Engineer: The target is a B30.2/SPRY domain-containing protein from Chondrichthyes: MCTLSRSYLVPVSLTLDPNTAHHSLVLSEDLTSVSINTKKTLLLLNNPERFDQHPCVLCSEGFTWGKHYWEVEVGNKTDWDVGVTRESANRKGKLKLQPQKGYWAVGLTNGDTYNARQYSVIRTPSVKPTTIGVYLDYEGGLVSFYNADDMSVLYMHSGTFTEKLIPFMCTGSYSDRNAAPLKLRHLKL

The starting nanobody, numbered sequentially like the target, is: QVQLQESGGGLVQAGGSLRLSCAASGSILSILIMGWYRQAPGKLRELVAAINSRGKTNYADSVKGRFTISRDNAKNTVYLQMNSLKAEDTAVYYCNAYALTGVGLGEYWGQGTQVTVSS

Here is the predicted structure of the unmutated complex.
Amino acid sequence: MCTLSRSYLVPVSLTLDPNTAHHSLVLSEDLTSVSINTKKTLLLLNNPERFDQHPCVLCSEGFTWGKHYWEVEVGNKTDWDVGVTRESANRKGKLKLQPQKGYWAVGLTNGDTYNARQYSVIRTPSVKPTTIGVYLDYEGGLVSFYNADDMSVLYMHSGTFTEKLIPFMCTGSYSDRNAAPLKLRHLKL
Amino acid sequence: QVQLQESGGGLVQAGGSLRLSCAASGSILSILIMGWYRQAPGKLRELVAAINSRGKTNYADSVKGRFTISRDNAKNTVYLQMNSLKAEDTAVYYCNAYALTGVGLGEYWGQGTQVTVSS
């Protein structure tokens, strides 16, 4: 039984890492917002850390200990994923965003299907989330996902974490109904 | 870690108004959402109203148009303005909050305040 947990939560100020972003993604100047635009694809290096098929991006920051909370505004997007991934996880080719591949995530497909990727369909929330809260307890091996509008639980992944965990998000495929950005939200008080 | 203190309950005639307050104190890094639940005798506790840190509100259908929740972030305080009160609004009203503290994310409850609406 764990007898001690870390006694403090470290406030996080997250930014997106352009070196990891899929070629079709457009990041805001302050690196807190990402959208997909298939009509303007930048010619970028296919460096090892870049997603090359899935429209995903990592944050620049990652965690090896402690408890962390951040929010991602998903607005009215019909498709998206948010979560954490381990530093060594594969980012090339067709991805399965699941724990066995080093991804702990929740997502939305077609505006109506919430899932924890591949093996777990999440019940449709009674209140459609516009902002997703992500809580990481590194030592406790827990990544929890909330509808930040009412703090109801969307899903809780459990695991054993031994590498740096990096927040990530995926915009989903471009469509007229899915062009809006994902936005990192910083807590105020 | 976090203490929630309600005030403003009491006895009121049907059609009247009350304003509840709940102040949060303690070692708080951030309050993600605050709100009010109520429980009448023999019934389950139910959501009345909640407001998150961005000002987004959520109301039970039974109180929409009559109750208004608001938040003073500087004081870590939430208010529930209850207008056009009905006998069925009689209950113990509990303040509720989700907050980030040094030990992580937690849910906190007040001790409750009685609201009694006489017909």
């Amino acid at each position: 039984m764990c007898t001690l947990s870390r006694s403090y939560l470290v406030p996080v100020s997250l930014t997106l890492d352009p070196n990891t972003a899929h070629h079709s993604l457009v990041l805001s100047e302050d690196l807190t917002s990402v959208s997909i635009n298939t009509k303007k694809t930048l010619l970028l290096l296919n460096n090892p850390e870049r997603f090359d098929q899935h429209p995903c991006v990592l944050c620049s920051e990652g965690f090896t200990w402690g408890k962390h909370y951040w929010e991602v505004e998903v607005g009215n997007k019909t498709d998206w994923d948010v979560g954490v991934t381990r530093e060594s996880a594969n980012r090339k080719g067709k991805l399965k965003l699941q724990p066995q591949k080093g991804y702990w995530a929740v997502g939305l497909t077609n505006g109506d299907t919430y899932n924890a990727r591949q093996y777990s369909v999440i019940r449709t929330p009674s209140v459609k989330p516009t902002t997703i809260g992500v809580y990481l307890d590194y030592e406790g091996g827990l990544v929890s996902f909330y509808n930040a509008d009412d703090m109801s639980v969307l899903y809780m992944h459990s695991g054993t974490f031994t590498e740096k965990l990096i927040p990530f998000m995926c915009t989903g495929s471009y469509s007229d109904r899915n062009a809006a950005p994902l936005k990192l939200r910083h807590l105020k008080l | 870690q976090v203490q929630l203190q309600e005030s403003g309950g009491g006895l009121v005639q049907a059609g009247g108004s009350l304003r509840l307050s709940c102040a949060a104190s303690g070692s708080i890094l951030s309050i993600l959402i605050m709100g009010w639940y109520r429980q009448a005798p023999g019934k389950l506790r139910e959501l009345v109203a909640a407001i998150n840190s961005r000002g987004k509100t959520n109301y039970a259908d039974s109180v929409k148009g009559r109750f208004t929740i608001s938040r003073d972030n500087a004081k870590n305080t939430v208010y529930l303005q209850m207008n056009s009160l009905k006998a069925e609004d009689t209950a113990v009203y509990y303040c509720n909050a989700y907050a980030l503290t040094g030990v992580g994310l937690g849910e906190y409850w007040g001790q409750g305040t009685q609201v009694t609406v006489s017909s």

Analyst: Every structure and outcome here is a computed prediction, not an experimental measurement.

Engineer: The first trial is L100Q. The binder's L100, in CDR3, rests against target L9 and Y69. What happens?

Analyst: It ranks far lower than the start, and no reliable pose emerges. A polar amide probably suits this hydrophobic patch less well than leucine does.

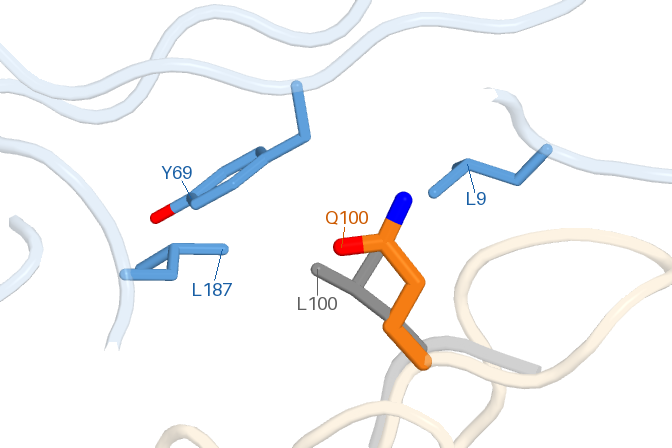
L100Q laid onto the earlier pose near target L9, Y69 and L187, with the old side chain gray, the new one orange and target residues blue. The close-ups each come from a single predicted structure, whose polar contacts are dashed; only those that persist from model to model count as bonds in the text.

Engineer: What about I31L/L100W? I31, in CDR1, has no consistent target contact, while L100 has those same two partners.

Analyst: The pair is predicted to bind far worse, with no dependable placement. Tryptophan may be too bulky for leucine's space, but the two changes can't be separated.

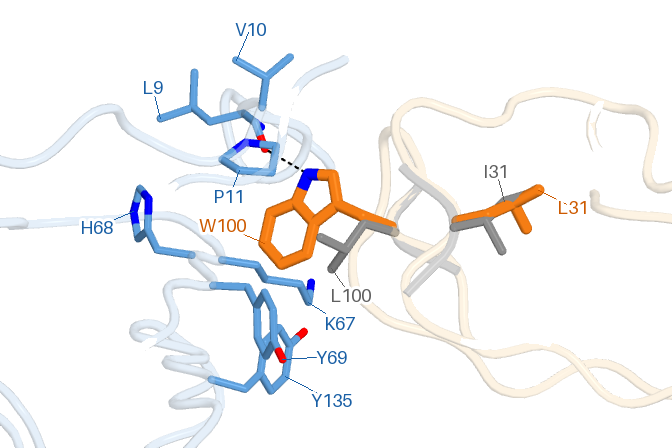
I31L/L100W, with target residues including L9, K67, Y69 and Y135.

Engineer: L32K replaces a CDR1 leucine nestled against target Y69, M151 and L187. How does it fare?

Analyst: It ranks lower, and its pose is uncertain. Putting a charge among those largely nonpolar side chains is probably costly, even with target E71 nearby.

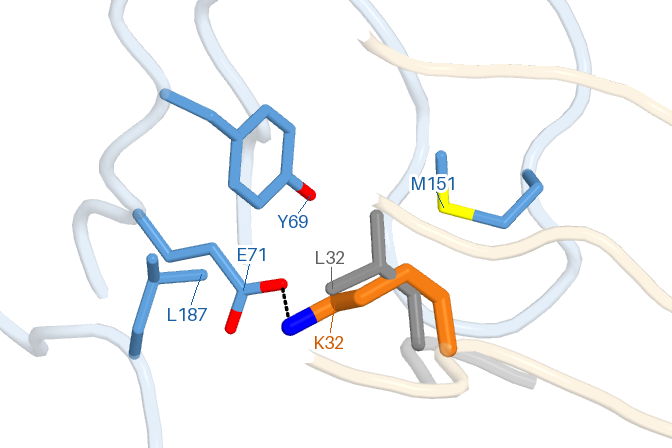
L32K, with target Y69, E71, M151 and L187.

Engineer: And T101I? This CDR3 threonine only grazes target L9.

Analyst: Predicted binding is worse, with no trustworthy pose. So faint an original contact doesn't explain the loss.

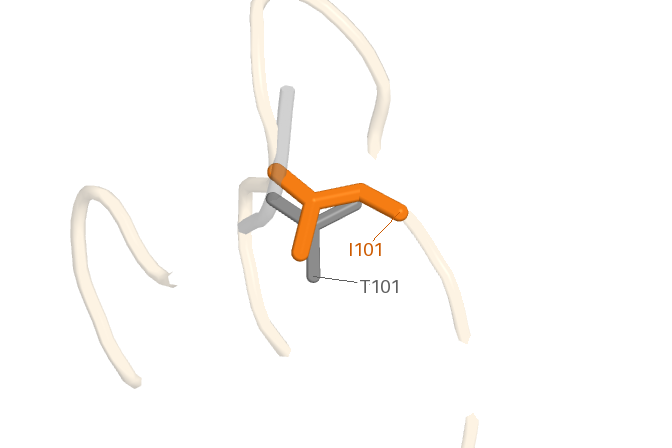
T101I, with no target residue close enough to draw.

Engineer: L105E changes the CDR3 leucine lying against target Y135, Y146 and M151.

Analyst: That ranks far lower, and the binder finds no convincing position. Two aromatic rings and a methionine favor a greasy partner, and a carboxylate would likely shed water there with little compensation.

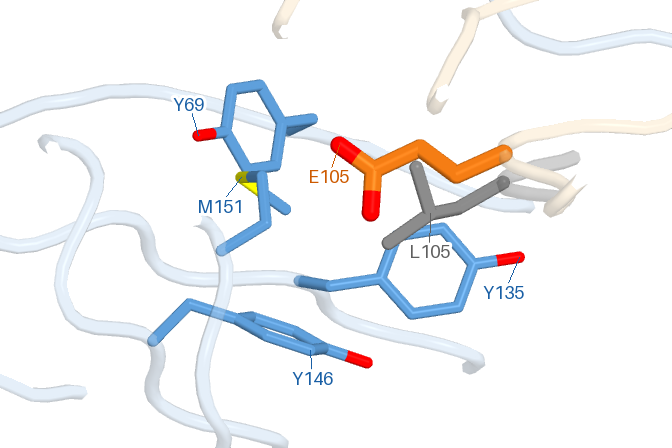
L105E laid onto the earlier pose, with target Y69, Y135, Y146 and M151.

Engineer: How about L29I/Y98S? L29 in CDR1 contacts target L9, and Y98 in CDR3 leans on target M151.

Analyst: Together they are predicted to bind far worse, without a reliable pose. Serine may leave a gap where the ring meets M151, though isoleucine's different branching could also contribute.

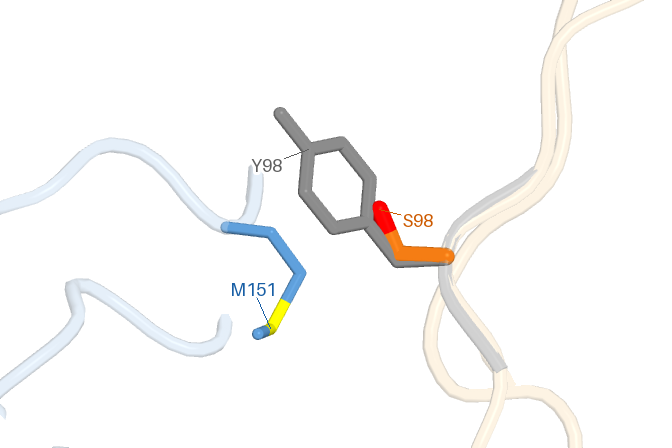
Y98S from the pair, laid onto the earlier pose beside target M151.

Engineer: I33L alters a CDR1 residue that sits against target D150 and M151. What comes of it?

Analyst: It ranks higher and becomes the incumbent, the design to beat. Leucine keeps both partners, so the contacts alone don't account for the gain. Its shape may simply fit better.

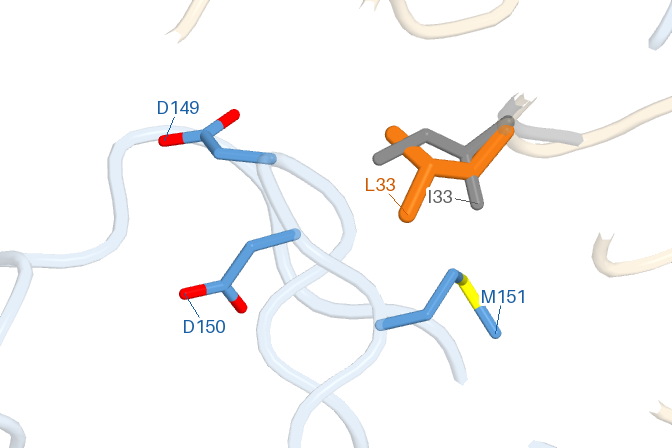
I33L, with target D149, D150 and M151.

Engineer: On that background comes S53R/G102Y. S53, in CDR2, brushes target E71 and L187. G102, in CDR3, forms a backbone-to-backbone hydrogen bond with target L9.

Analyst: The pair is predicted to bind better, and both changes carry forward. R53 makes a salt bridge with E71, while Y102 preserves the backbone bond. Target L187 also trades its contact with binder L32 for one with L100. The new charge pairing is a plausible reason, but neither change is tested alone.

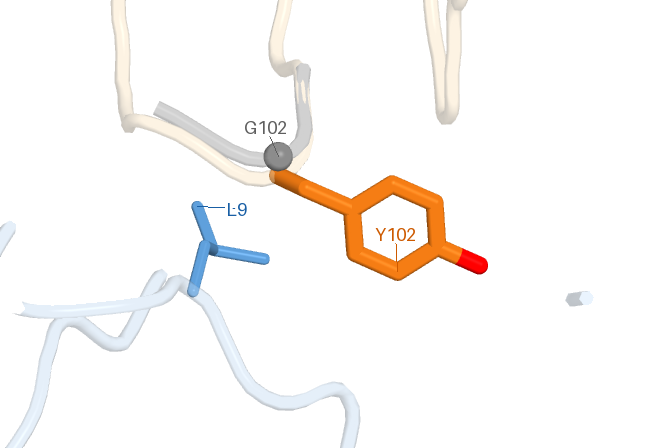
G102Y from the pair, with target L9.

Engineer: What does T101M do, given the threonine's marginal contact with target L9?

Analyst: It ranks about level, so the incumbent stays. Methionine also just skims L9, and its extra length apparently finds nothing to hold.

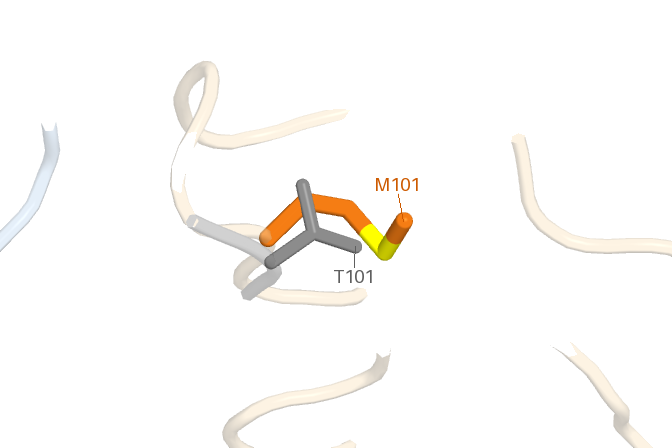
T101M, with no target residue within drawing range.

Engineer: Consider L32Q/N58A. L32 now contacts target Y69 and M151, and N58 in CDR2 lightly touches target D150.

Analyst: This ranks far lower. Q32 hydrogen-bonds to target E71 and keeps M151 but loses Y69, and A58 has no lasting contact. Two hydrogen bonds also vanish: binder N52 to the backbone of target A148, and the binder's L105 backbone to target Y135. As with lysine, position 32 seems to resist polarity, although N58A may share the blame.

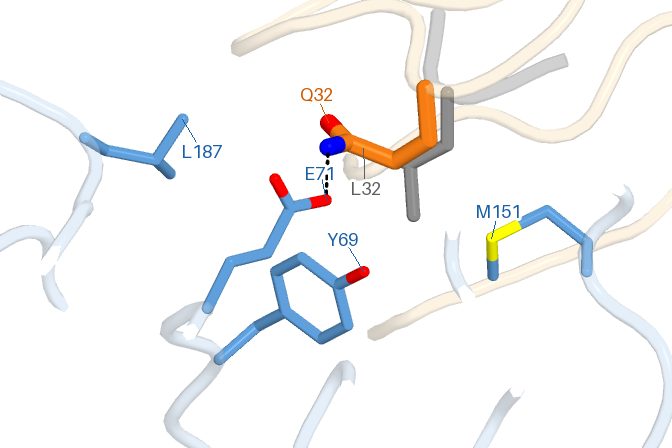
L32Q from the pair, with target Y69, E71, M151 and L187.

Engineer: And G104R/L105Y in CDR3? G104 grazes target L9, K67 and Y135. L105 has that backbone bond, plus side-chain contacts with target Y135, Y146 and M151.

Analyst: Predicted binding is far worse, and no credible pose remains. Arginine could crowd the loop or repel K67, and tyrosine could overfill leucine's site. Either might be responsible.

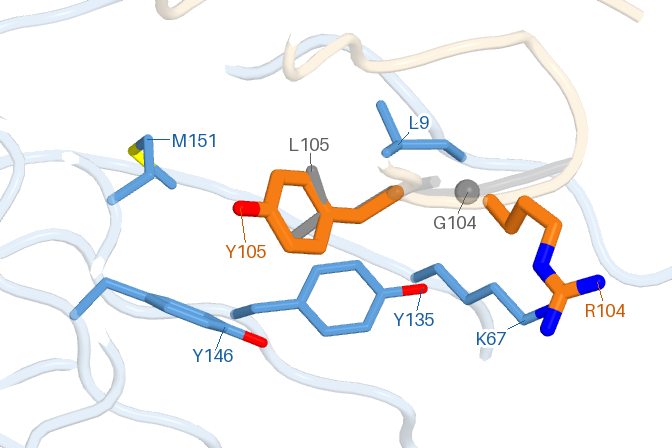
G104R/L105Y, with target L9, K67, Y135, Y146 and M151.

Engineer: Y102M replaces the tyrosine whose backbone bonds to target L9. Where does it land?

Analyst: It ranks about the same and isn't adopted. Methionine retains the bond and adds contact with target Y8. Glycine, tyrosine and methionine all make that bond, suggesting this position works mainly through its backbone.

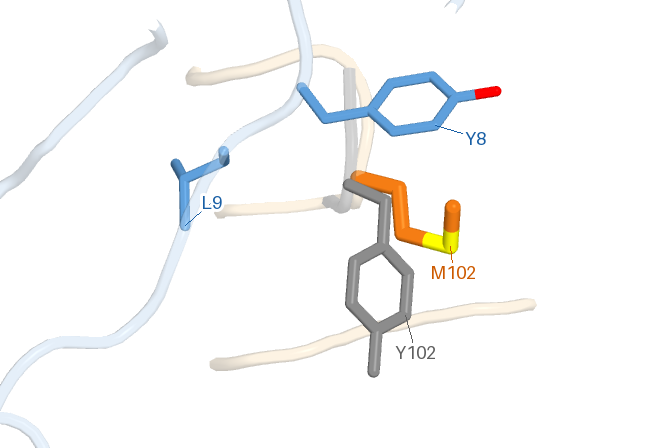
Y102M, with target Y8 and L9.

Engineer: What about T101D, at the threonine that skims target L9?

Analyst: It is predicted to bind worse. Aspartate touches L9 just as faintly, so the contacts offer no explanation.

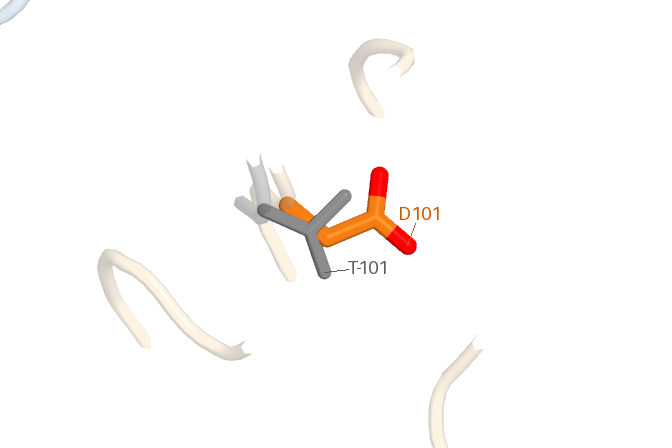
T101D, with no target residue near enough to show.

Engineer: R54Y changes a CDR2 arginine that forms a salt bridge with target E71 and presses against target R185, a like charge.

Analyst: It ranks higher and takes over as the incumbent. Tyrosine hydrogen-bonds to E71 and lies against both E71 and R185. A neutral ring probably relieves the repulsion while keeping close contact, and binder R53 still supplies a salt bridge to E71.

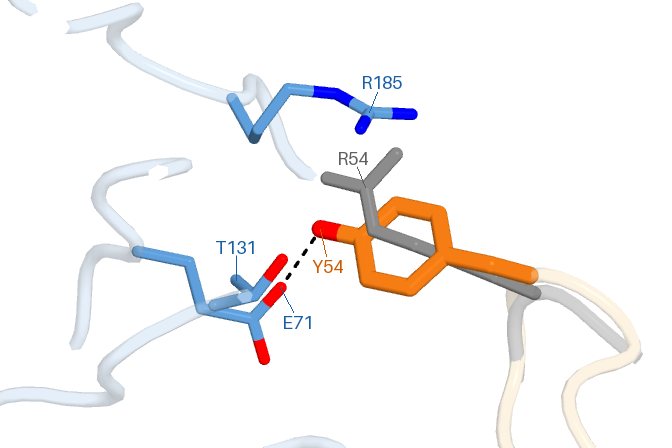
R54Y, with target E71, T131 and R185.

Engineer: And T101N, where threonine still only brushes target L9?

Analyst: Predicted binding is essentially unchanged, and threonine stays. Asparagine makes the same faint contact. Methionine and asparagine are tolerated here while isoleucine and aspartate are not, so no simple rule of size or polarity fits.

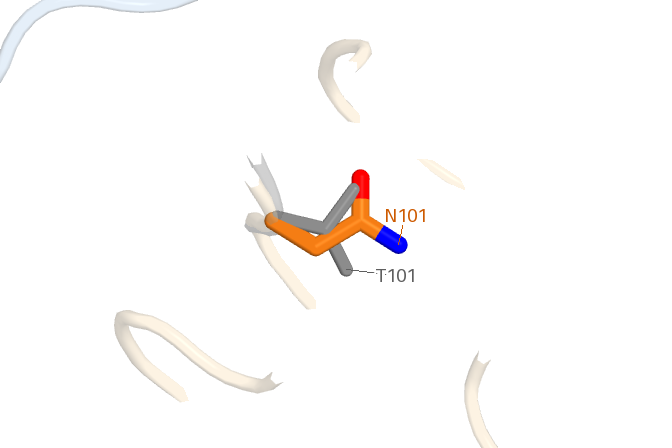
T101N, with no target residue close enough to appear.

Engineer: Which design comes out best overall?

Analyst: The one carrying I33L/S53R/R54Y/G102Y. It ranks far higher than the start and has a confidently predicted interface: QVQLQESGGGLVQAGGSLRLSCAASGSILSILLMGWYRQAPGKLRELVAAINRYGKTNYADSVKGRFTISRDNAKNTVYLQMNSLKAEDTAVYYCNAYALTYVGLGEYWGQGTQVTVSS

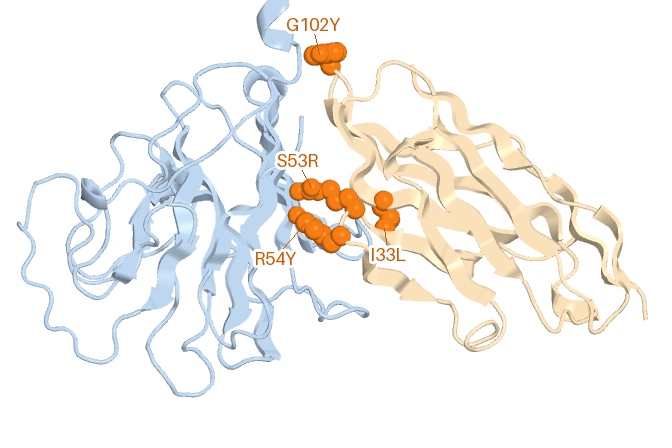
The whole final complex, with the target pale blue, the binder pale orange and side chains that differ from the start as orange spheres.

Engineer: So what does this target want from a binder?

Analyst: The predictions favor leucines at binder positions 32, 100 and 105, covering the hydrophobic surface formed by target L9, Y69, Y135, Y146, M151 and L187. Binder L33 and Y98 add contact around M151. Backbone hydrogen bonds secure CDR3, from binder 102, 103 and 105 to target L9, K67 and Y135 respectively.

In CDR2, they favor matched charges: binder R53 with target E71, and binder K56 with target D149. Binder N52 bonds to the target's A148 backbone, and a neutral tyrosine at 54 suits the spot between target E71 and R185.

They disfavor polar or charged replacements for the three central leucines, and a positive charge beside target R185. Large aromatics at binder 100 or 105, a bulky residue at 104 and a small one at 98 also look risky, though each appears only in a paired change. Binder position 101 offers no gain from any substitution tried.